Designing a nanobody against a Bacillus sporulation protein

The target is a sporulation protein from Bacillus sp. HMF5848, or possibly one domain of it: MMLWNYMSFSKIGTARVDLILPKDTYSPGDIIKGYYFIVGGARKQQVNRIESDFILFNQTEGTKKVIDFTTILTSKMITSAEENTFPFAFKIPFDIPFSSNDVSYYFHTRIAFHKGIESKDQDSIIIV

The starting binder is a nanobody of 122 residues: QVQLVESGGGVVQAGGSLRLSCAASGSIDGMSRMAWYRQAPGNVRRLVAAIQLADDNTNYEDSVRGRFTISRDNAENTVSLQMNSLKPEDTAIYYCNVRFFGENSPDLEESWGQGTQVTVSS

Predicted starting complex, target first:
Amino acid sequence: MMLWNYMSFSKIGTARVDLILPKDTYSPGDIIKGYYFIVGGARKQQVNRIESDFILFNQTEGTKKVIDFTTILTSKMITSAEENTFPFAFKIPFDIPFSSNDVSYYFHTRIAFHKGIESKDQDSIIIV
Amino acid sequence: QVQLVESGGGVVQAGGSLRLSCAASGSIDGMSRMAWYRQAPGNVRRLVAAIQLADDNTNYEDSVRGRFTISRDNAENTVSLQMNSLKPEDTAIYYCNVRFFGENSPDLEESWGQGTQVTVSS
Repeated sequence: MMLWNYMSFSKIGTARVDLILPKDTYSPGDIIKGYYFIVGGARKQQVNRIESDFILFNQTEGTKKVIDFTTILTSKMITSAEENTFPFAFKIPFDIPFSSNDVSYYFHTRIAFHKGIESKDQDSIIIV
Repeated sequence: QVQLVESGGGVVQAGGSLRLSCAASGSIDGMSRMAWYRQAPGNVRRLVAAIQLADDNTNYEDSVRGRFTISRDNAENTVSLQMNSLKPEDTAIYYCNVRFFGENSPDLEESWGQGTQVTVSS
């Protein structure tokens, strides 16, 4: 059997986060307004952080870098299987390259709970 | 695997200043962002200031903007948080944070320091 990886383990009884965006294509300077959709796991847990990092991947150079990020301040308790939403807003920087065969963009979203438990999500977008 | 060592916490009167320092070591090539977070008793850990290592862009929580300055020393892989005009509500444990990419992974991982106490008396 293949080694249990972090993502496989985190799906069993773990809360889920999904960043919901209104579209997948934006321009530099746009303001994205969406939301986080969260479904509680096997037991109630207190949210520590909900954060999204905006990442540029340059395939030609093999490099990834965080361009900017956003975070939500909340201490909400999420009970088992409870569905919650939290607002998401993000301003796309003006001085970034357009998406291309060599340049792609994604959000890496983390919800972290008290005592180190976390779930992650990734969402690609296109910059034109 | 990035290890972080914080220093510089302590007790200071309101209106005073402190400078926190955080040195990174280990697998530092993949580091993308360093930051300071703080946690007051009964509250969640929240971002205070961050610096992007690619271009030195900085972000600050609104309540500290203009009073706190994050900066780094590339030669020593160290970030500092200069905290001026301190207020009692700045009292918290301050944690250094780094976000980094592992080899051949799209995941952005993070490491934390052990935290350093800052206490601002009125």

The site lies mostly on the target's strands. It includes a charged cluster (R49, E51, D53, R110) and a spread of nonpolar and aromatic side chains (I55, F57, V66, F69, Y106). The nanobody meets it with all three CDR loops and some framework residues. Numbering runs sequentially along each chain, without an antibody scheme.

All structures and binding outcomes here are computed, and none is backed by experiment. Each candidate makes its swaps in the template, the best binder so far.

1. N to K at position 57 (CDR2) comes with P to L at position 106 (CDR3). N57 has no lasting target contact, while the P106 backbone hydrogen-bonds to target Y106. Note that the pair improves predicted affinity. L106 keeps that bond, adds another to target Q122 and rests against F57, K64 and Y106, whereas K57 only grazes target D68. Leucine covering a nonpolar patch is the likelier cause, though neither swap is isolated. Both enter the template.

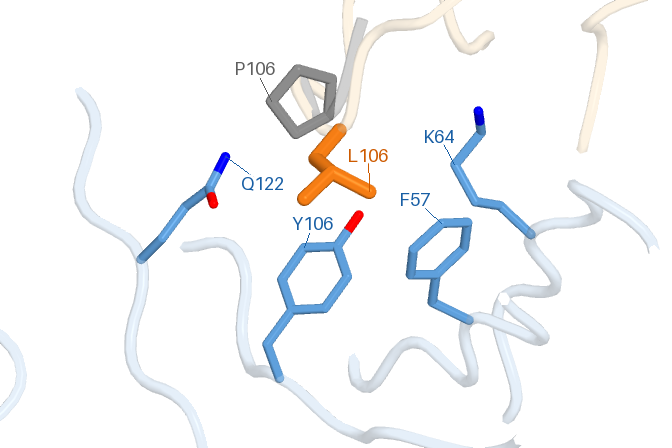
P to L at position 106, with the old side chain in gray, the new in orange, and target F57, K64, Y106 and Q122 in blue. The close-ups each come from a single predicted structure, whose polar contacts are dashed; only those that persist from model to model count as bonds in the text.

2. R to K at position 99 comes with S to T at position 105, both in CDR3. R99 forms salt bridges with target E51 and D53, close to the positive R49 and R110; the S105 backbone bonds to target K64. On these swaps, predicted binding goes sharply down. The candidate cannot be placed reliably, so contacts cannot say which swap matters. Neither is kept.

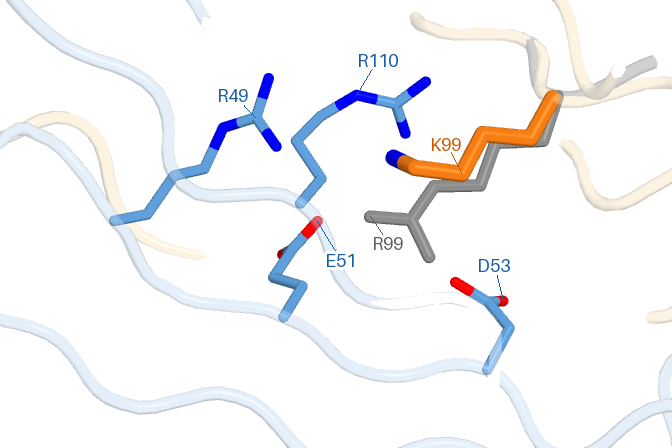
R to K at position 99, overlaid on the template's pose, with target R49, E51, D53 and R110.

3. E to D at position 110 (CDR3) shortens an acid that pairs with target R49 and R110. Compared with the template, this binder shows a loss of predicted affinity. D110 pairs only with target R110, which suggests that spanning both arginines takes glutamate's length. E110 stays.

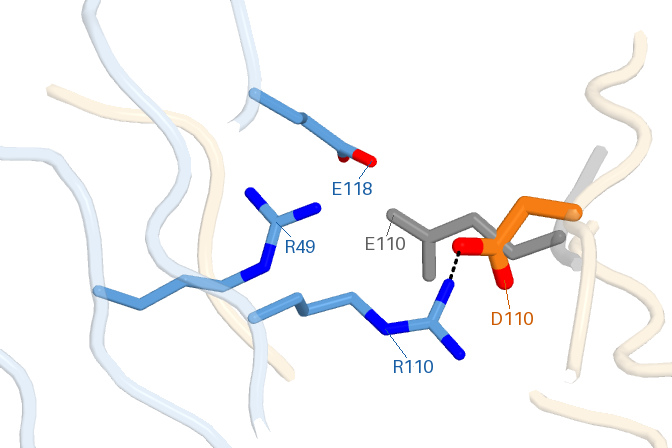
E to D at position 110, with target R49, R110 and E118.

4. S to Y at position 105 replaces the serine whose backbone bonds to target K64. The swap is predicted to render the binder far less potent, and is dropped. No dependable complex emerges; perhaps the loop cannot accommodate a bulky ring here.

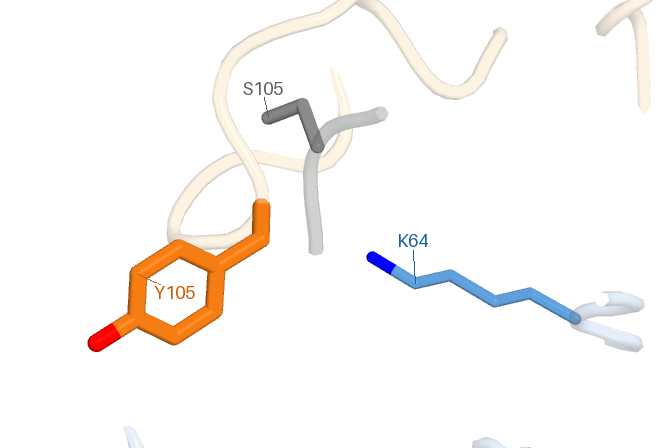
S to Y at position 105, beside target K64.

5. D to H at position 107 (CDR3) replaces an acid that hydrogen-bonds to target H108 and pairs with target K120. There is reason to expect much weaker binding. The new arrangement is uncertain, but histidine probably cannot reproduce the small acid's polar contacts. D107 stays.

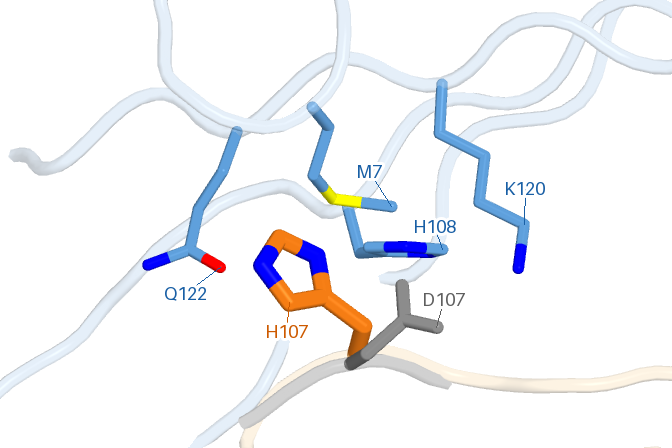
D to H at position 107, with target H108, K120 and Q122.

6. R to E at position 99 reverses the charge facing target E51 and D53. For this variant, predicted affinity falls steeply. There is no trustworthy geometry to inspect, though repulsion from those two acids is a reasonable inference. The template is unchanged.

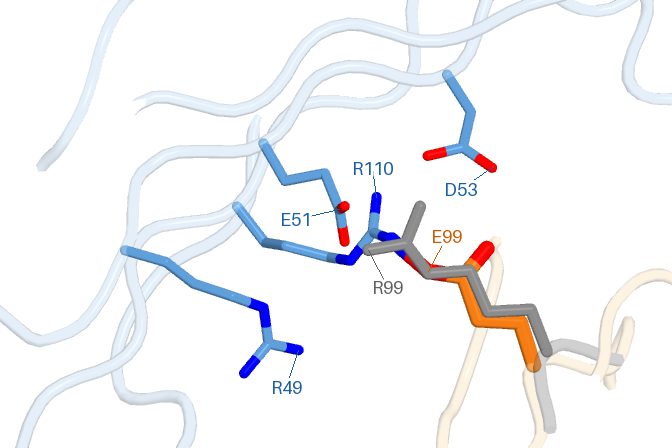
R to E at position 99, among target R49, E51, D53 and R110.

7. Q to I at position 52 (CDR2) accompanies R to K at position 99. Q52 skims target V66 through F69, and R99 bridges target E51 and D53. Note that the pair greatly weakens predicted affinity, and is discarded. No settled binding mode is found. Lysine at 99 is shared with candidate 2, which makes it a suspect without isolating it.

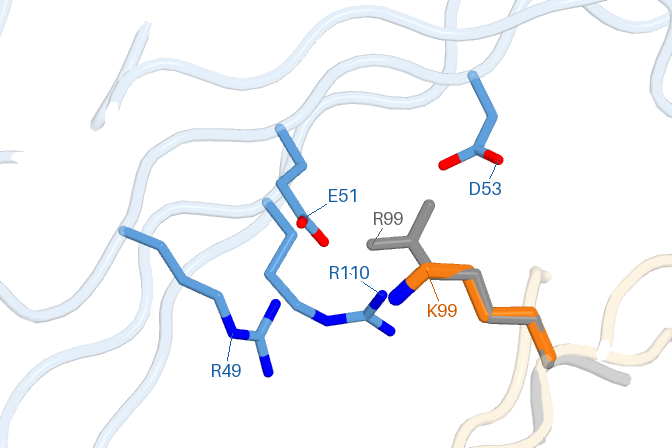
R to K at position 99, superimposed on the template's pose, near target R49, E51, D53 and R110.

8. S to K at position 32 (CDR1) comes with L to Q at position 108 (CDR3). S32 brushes target V66; L108 lies against target D53, V66 and H108, with backbone bonds to H108 and R110. On these swaps, modelled binding goes far down. The placement is unresolved, so crowding at 32 and lost nonpolar contact at 108 are both possible. Neither swap is kept.

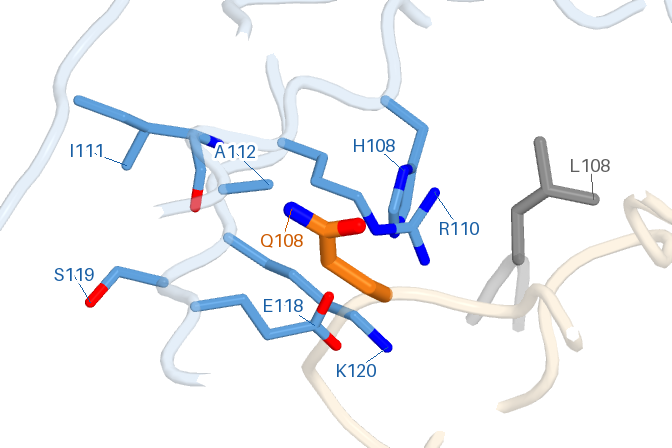
L to Q at position 108, overlaid on the template's pose, with target residues including H108, R110 and K120.

9. F to Q at position 101 (CDR3) replaces a ring seated against target I55, K64 and V66. Compared with the template, this binder shows a large loss of predicted affinity. Its contacts cannot be read reliably, but a polar amide presumably suits this greasy patch poorly. F101 stays.

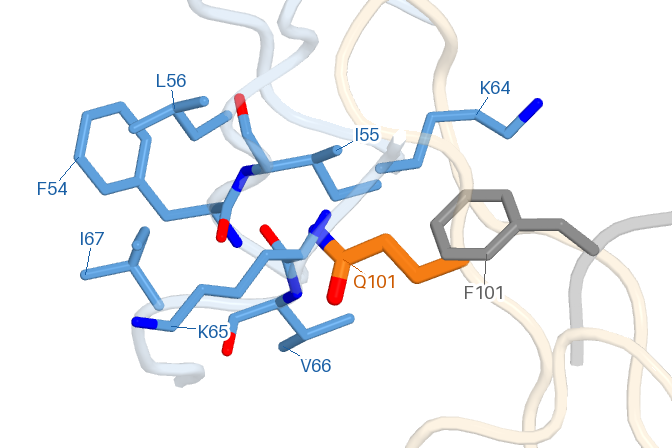
F to Q at position 101, set on the template's pose, with target residues including I55, K64 and V66.

10. E to Y at position 110 exchanges the partner of target R49 and R110 for a neutral ring. The swap is expected to render the binder far less potent, and is dropped. No credible complex results. Together with candidate 3, this suggests that both charge and reach matter here.

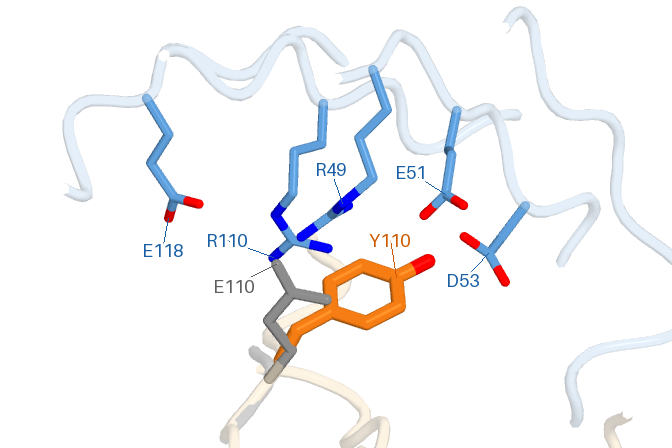
E to Y at position 110, overlaid on the template's pose, with target R49, E51, D53, R110 and E118.

11. R to M at position 99 puts a neutral chain where arginine bridges target E51 and D53, near R49 and R110. For this variant, predicted affinity rises. M99 leans on target R110, and binder R33 takes over the salt bridges to both acids. Methionine probably relieves repulsion from the target's arginines without bringing glutamate's conflict with the acids. The gain comes even though binder D107 loses its pairing with target K120. M99 joins the template.

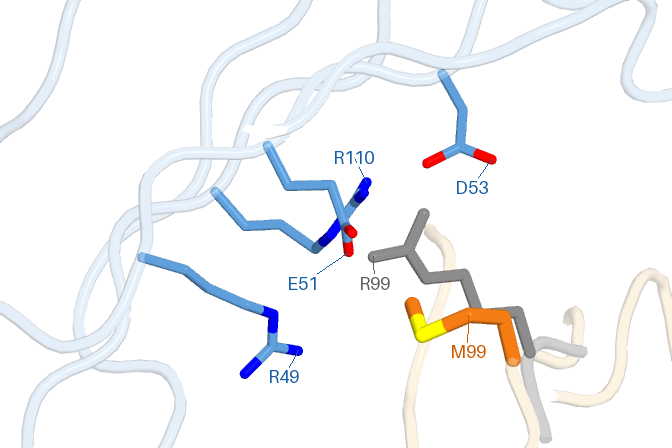
R to M at position 99, with target R49, E51, D53 and R110.

12. S to A at position 32 removes the hydroxyl from a residue in faint contact with target V66. Note that this improves predicted affinity. A32 now sits against V66, and a small nonpolar side chain is plausibly the better match for valine. The swap is carried forward.

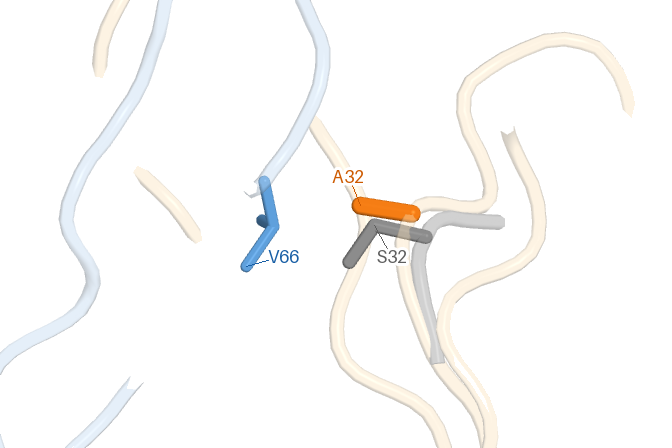
S to A at position 32, beside target V66.

13. Q to I at position 52 now comes alone, in a template where Q52 rests on target V66. On this swap, predicted binding goes up. I52 contacts target V66, D68 and F69, probably covering that strand better with its branched hydrocarbon. This points further toward lysine as the trouble in candidate 7, although the template has since changed. I52 is kept.

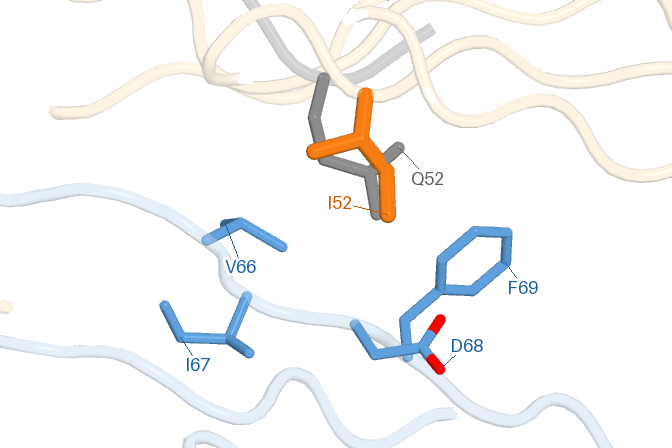
Q to I at position 52, along target V66, I67, D68 and F69.

14. R to Y at position 33 (CDR1) comes with L to I at position 106. R33 bridges target E51 and D53 and touches F69; L106 covers target F57, K64 and Y106. Compared with the template, this binder shows a large loss of predicted affinity. Y33 offers the acids hydrogen bonds in place of salt bridges, and I106 loses F57 and K64. Either change could be responsible, and both are dropped.

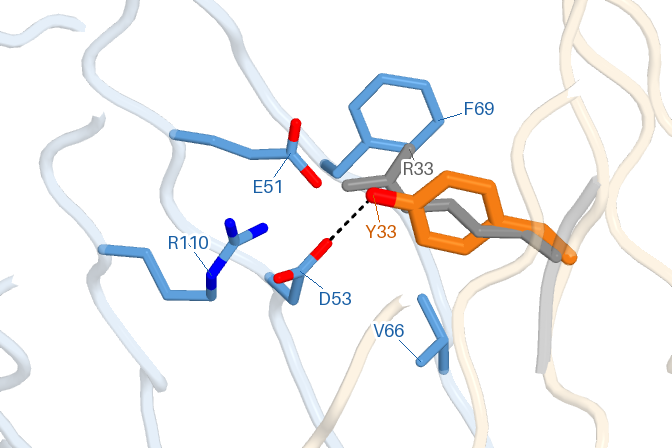
R to Y at position 33, with target E51, D53, V66, F69 and R110.

15. D to P at position 107 replaces the aspartate that touches and hydrogen-bonds to target H108. The swap is predicted to render the binder far less potent. P107 scarcely reaches H108, and neighbouring binder L106 loses its contact with target F57 and its backbone bond to Y106. Proline's rigid ring may distort this stretch of the loop. D107 stays.

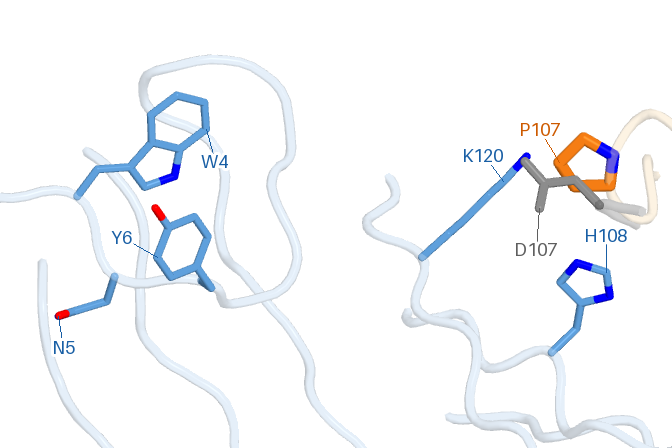
D to P at position 107, with target W4, N5, Y6, H108 and K120.

16. I to A at position 52 comes with M to K at position 99. I52 covers target V66, D68 and F69, and M99 rests on target R110. There is reason to expect much weaker binding. The binder shifts, A52 retains only a trace of contact with V66, and K99 pairs with target E51 but sits near the positive R49 and R110. Lost packing and renewed repulsion may both contribute. Neither swap is kept.

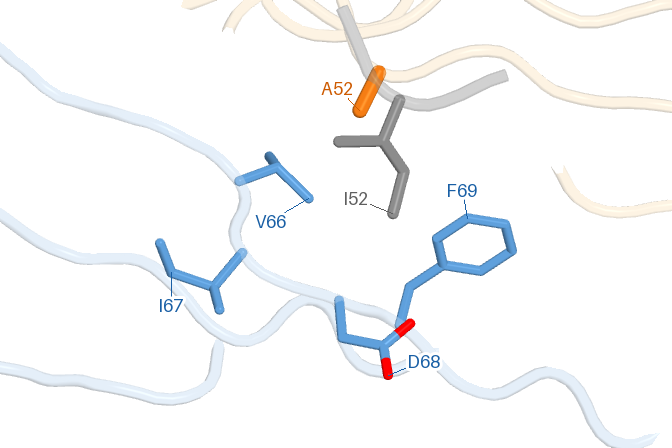
I to A at position 52, with target V66, I67, D68 and F69.

The best design is candidate 13, which is predicted to bind far better than the start and has a confidently modelled interface. It carries A32, I52, K57, M99 and L106.

Its sequence is: QVQLVESGGGVVQAGGSLRLSCAASGSIDGMARMAWYRQAPGNVRRLVAAIILADDKTNYEDSVRGRFTISRDNAENTVSLQMNSLKPEDTAIYYCNVMFFGENSLDLEESWGQGTQVTVSS

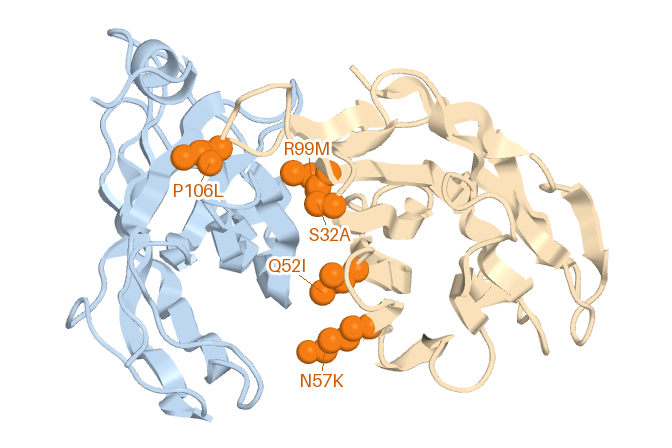
The whole final complex, with the target in pale blue, the binder in pale orange and the side chains that differ from the start as orange spheres.

The predictions favor nonpolar side chains over the target's nonpolar patches. Binder position 32 suits a small alanine against target V66, and position 52 a branched isoleucine across target V66 and F69. Position 101 suits phenylalanine over target I55 and V66. Leucine at 106 covers target F57 and Y106, though it shares its credit with binder K57, which ends up paired with target D68.

Around the polar residues, the predictions favor binder R33 facing target E51 and D53, with a neutral methionine at 99 beside target R110. They also favor aspartate at 107 against target H108, and a full-length glutamate at 110 reaching target R49.

They argue against an acid at 99, glutamine at 101, a bulky ring at 105, histidine or proline at 107, and a shorter acid or an aromatic at 110. Lysine at 99 is also best avoided, although that evidence comes only from paired swaps.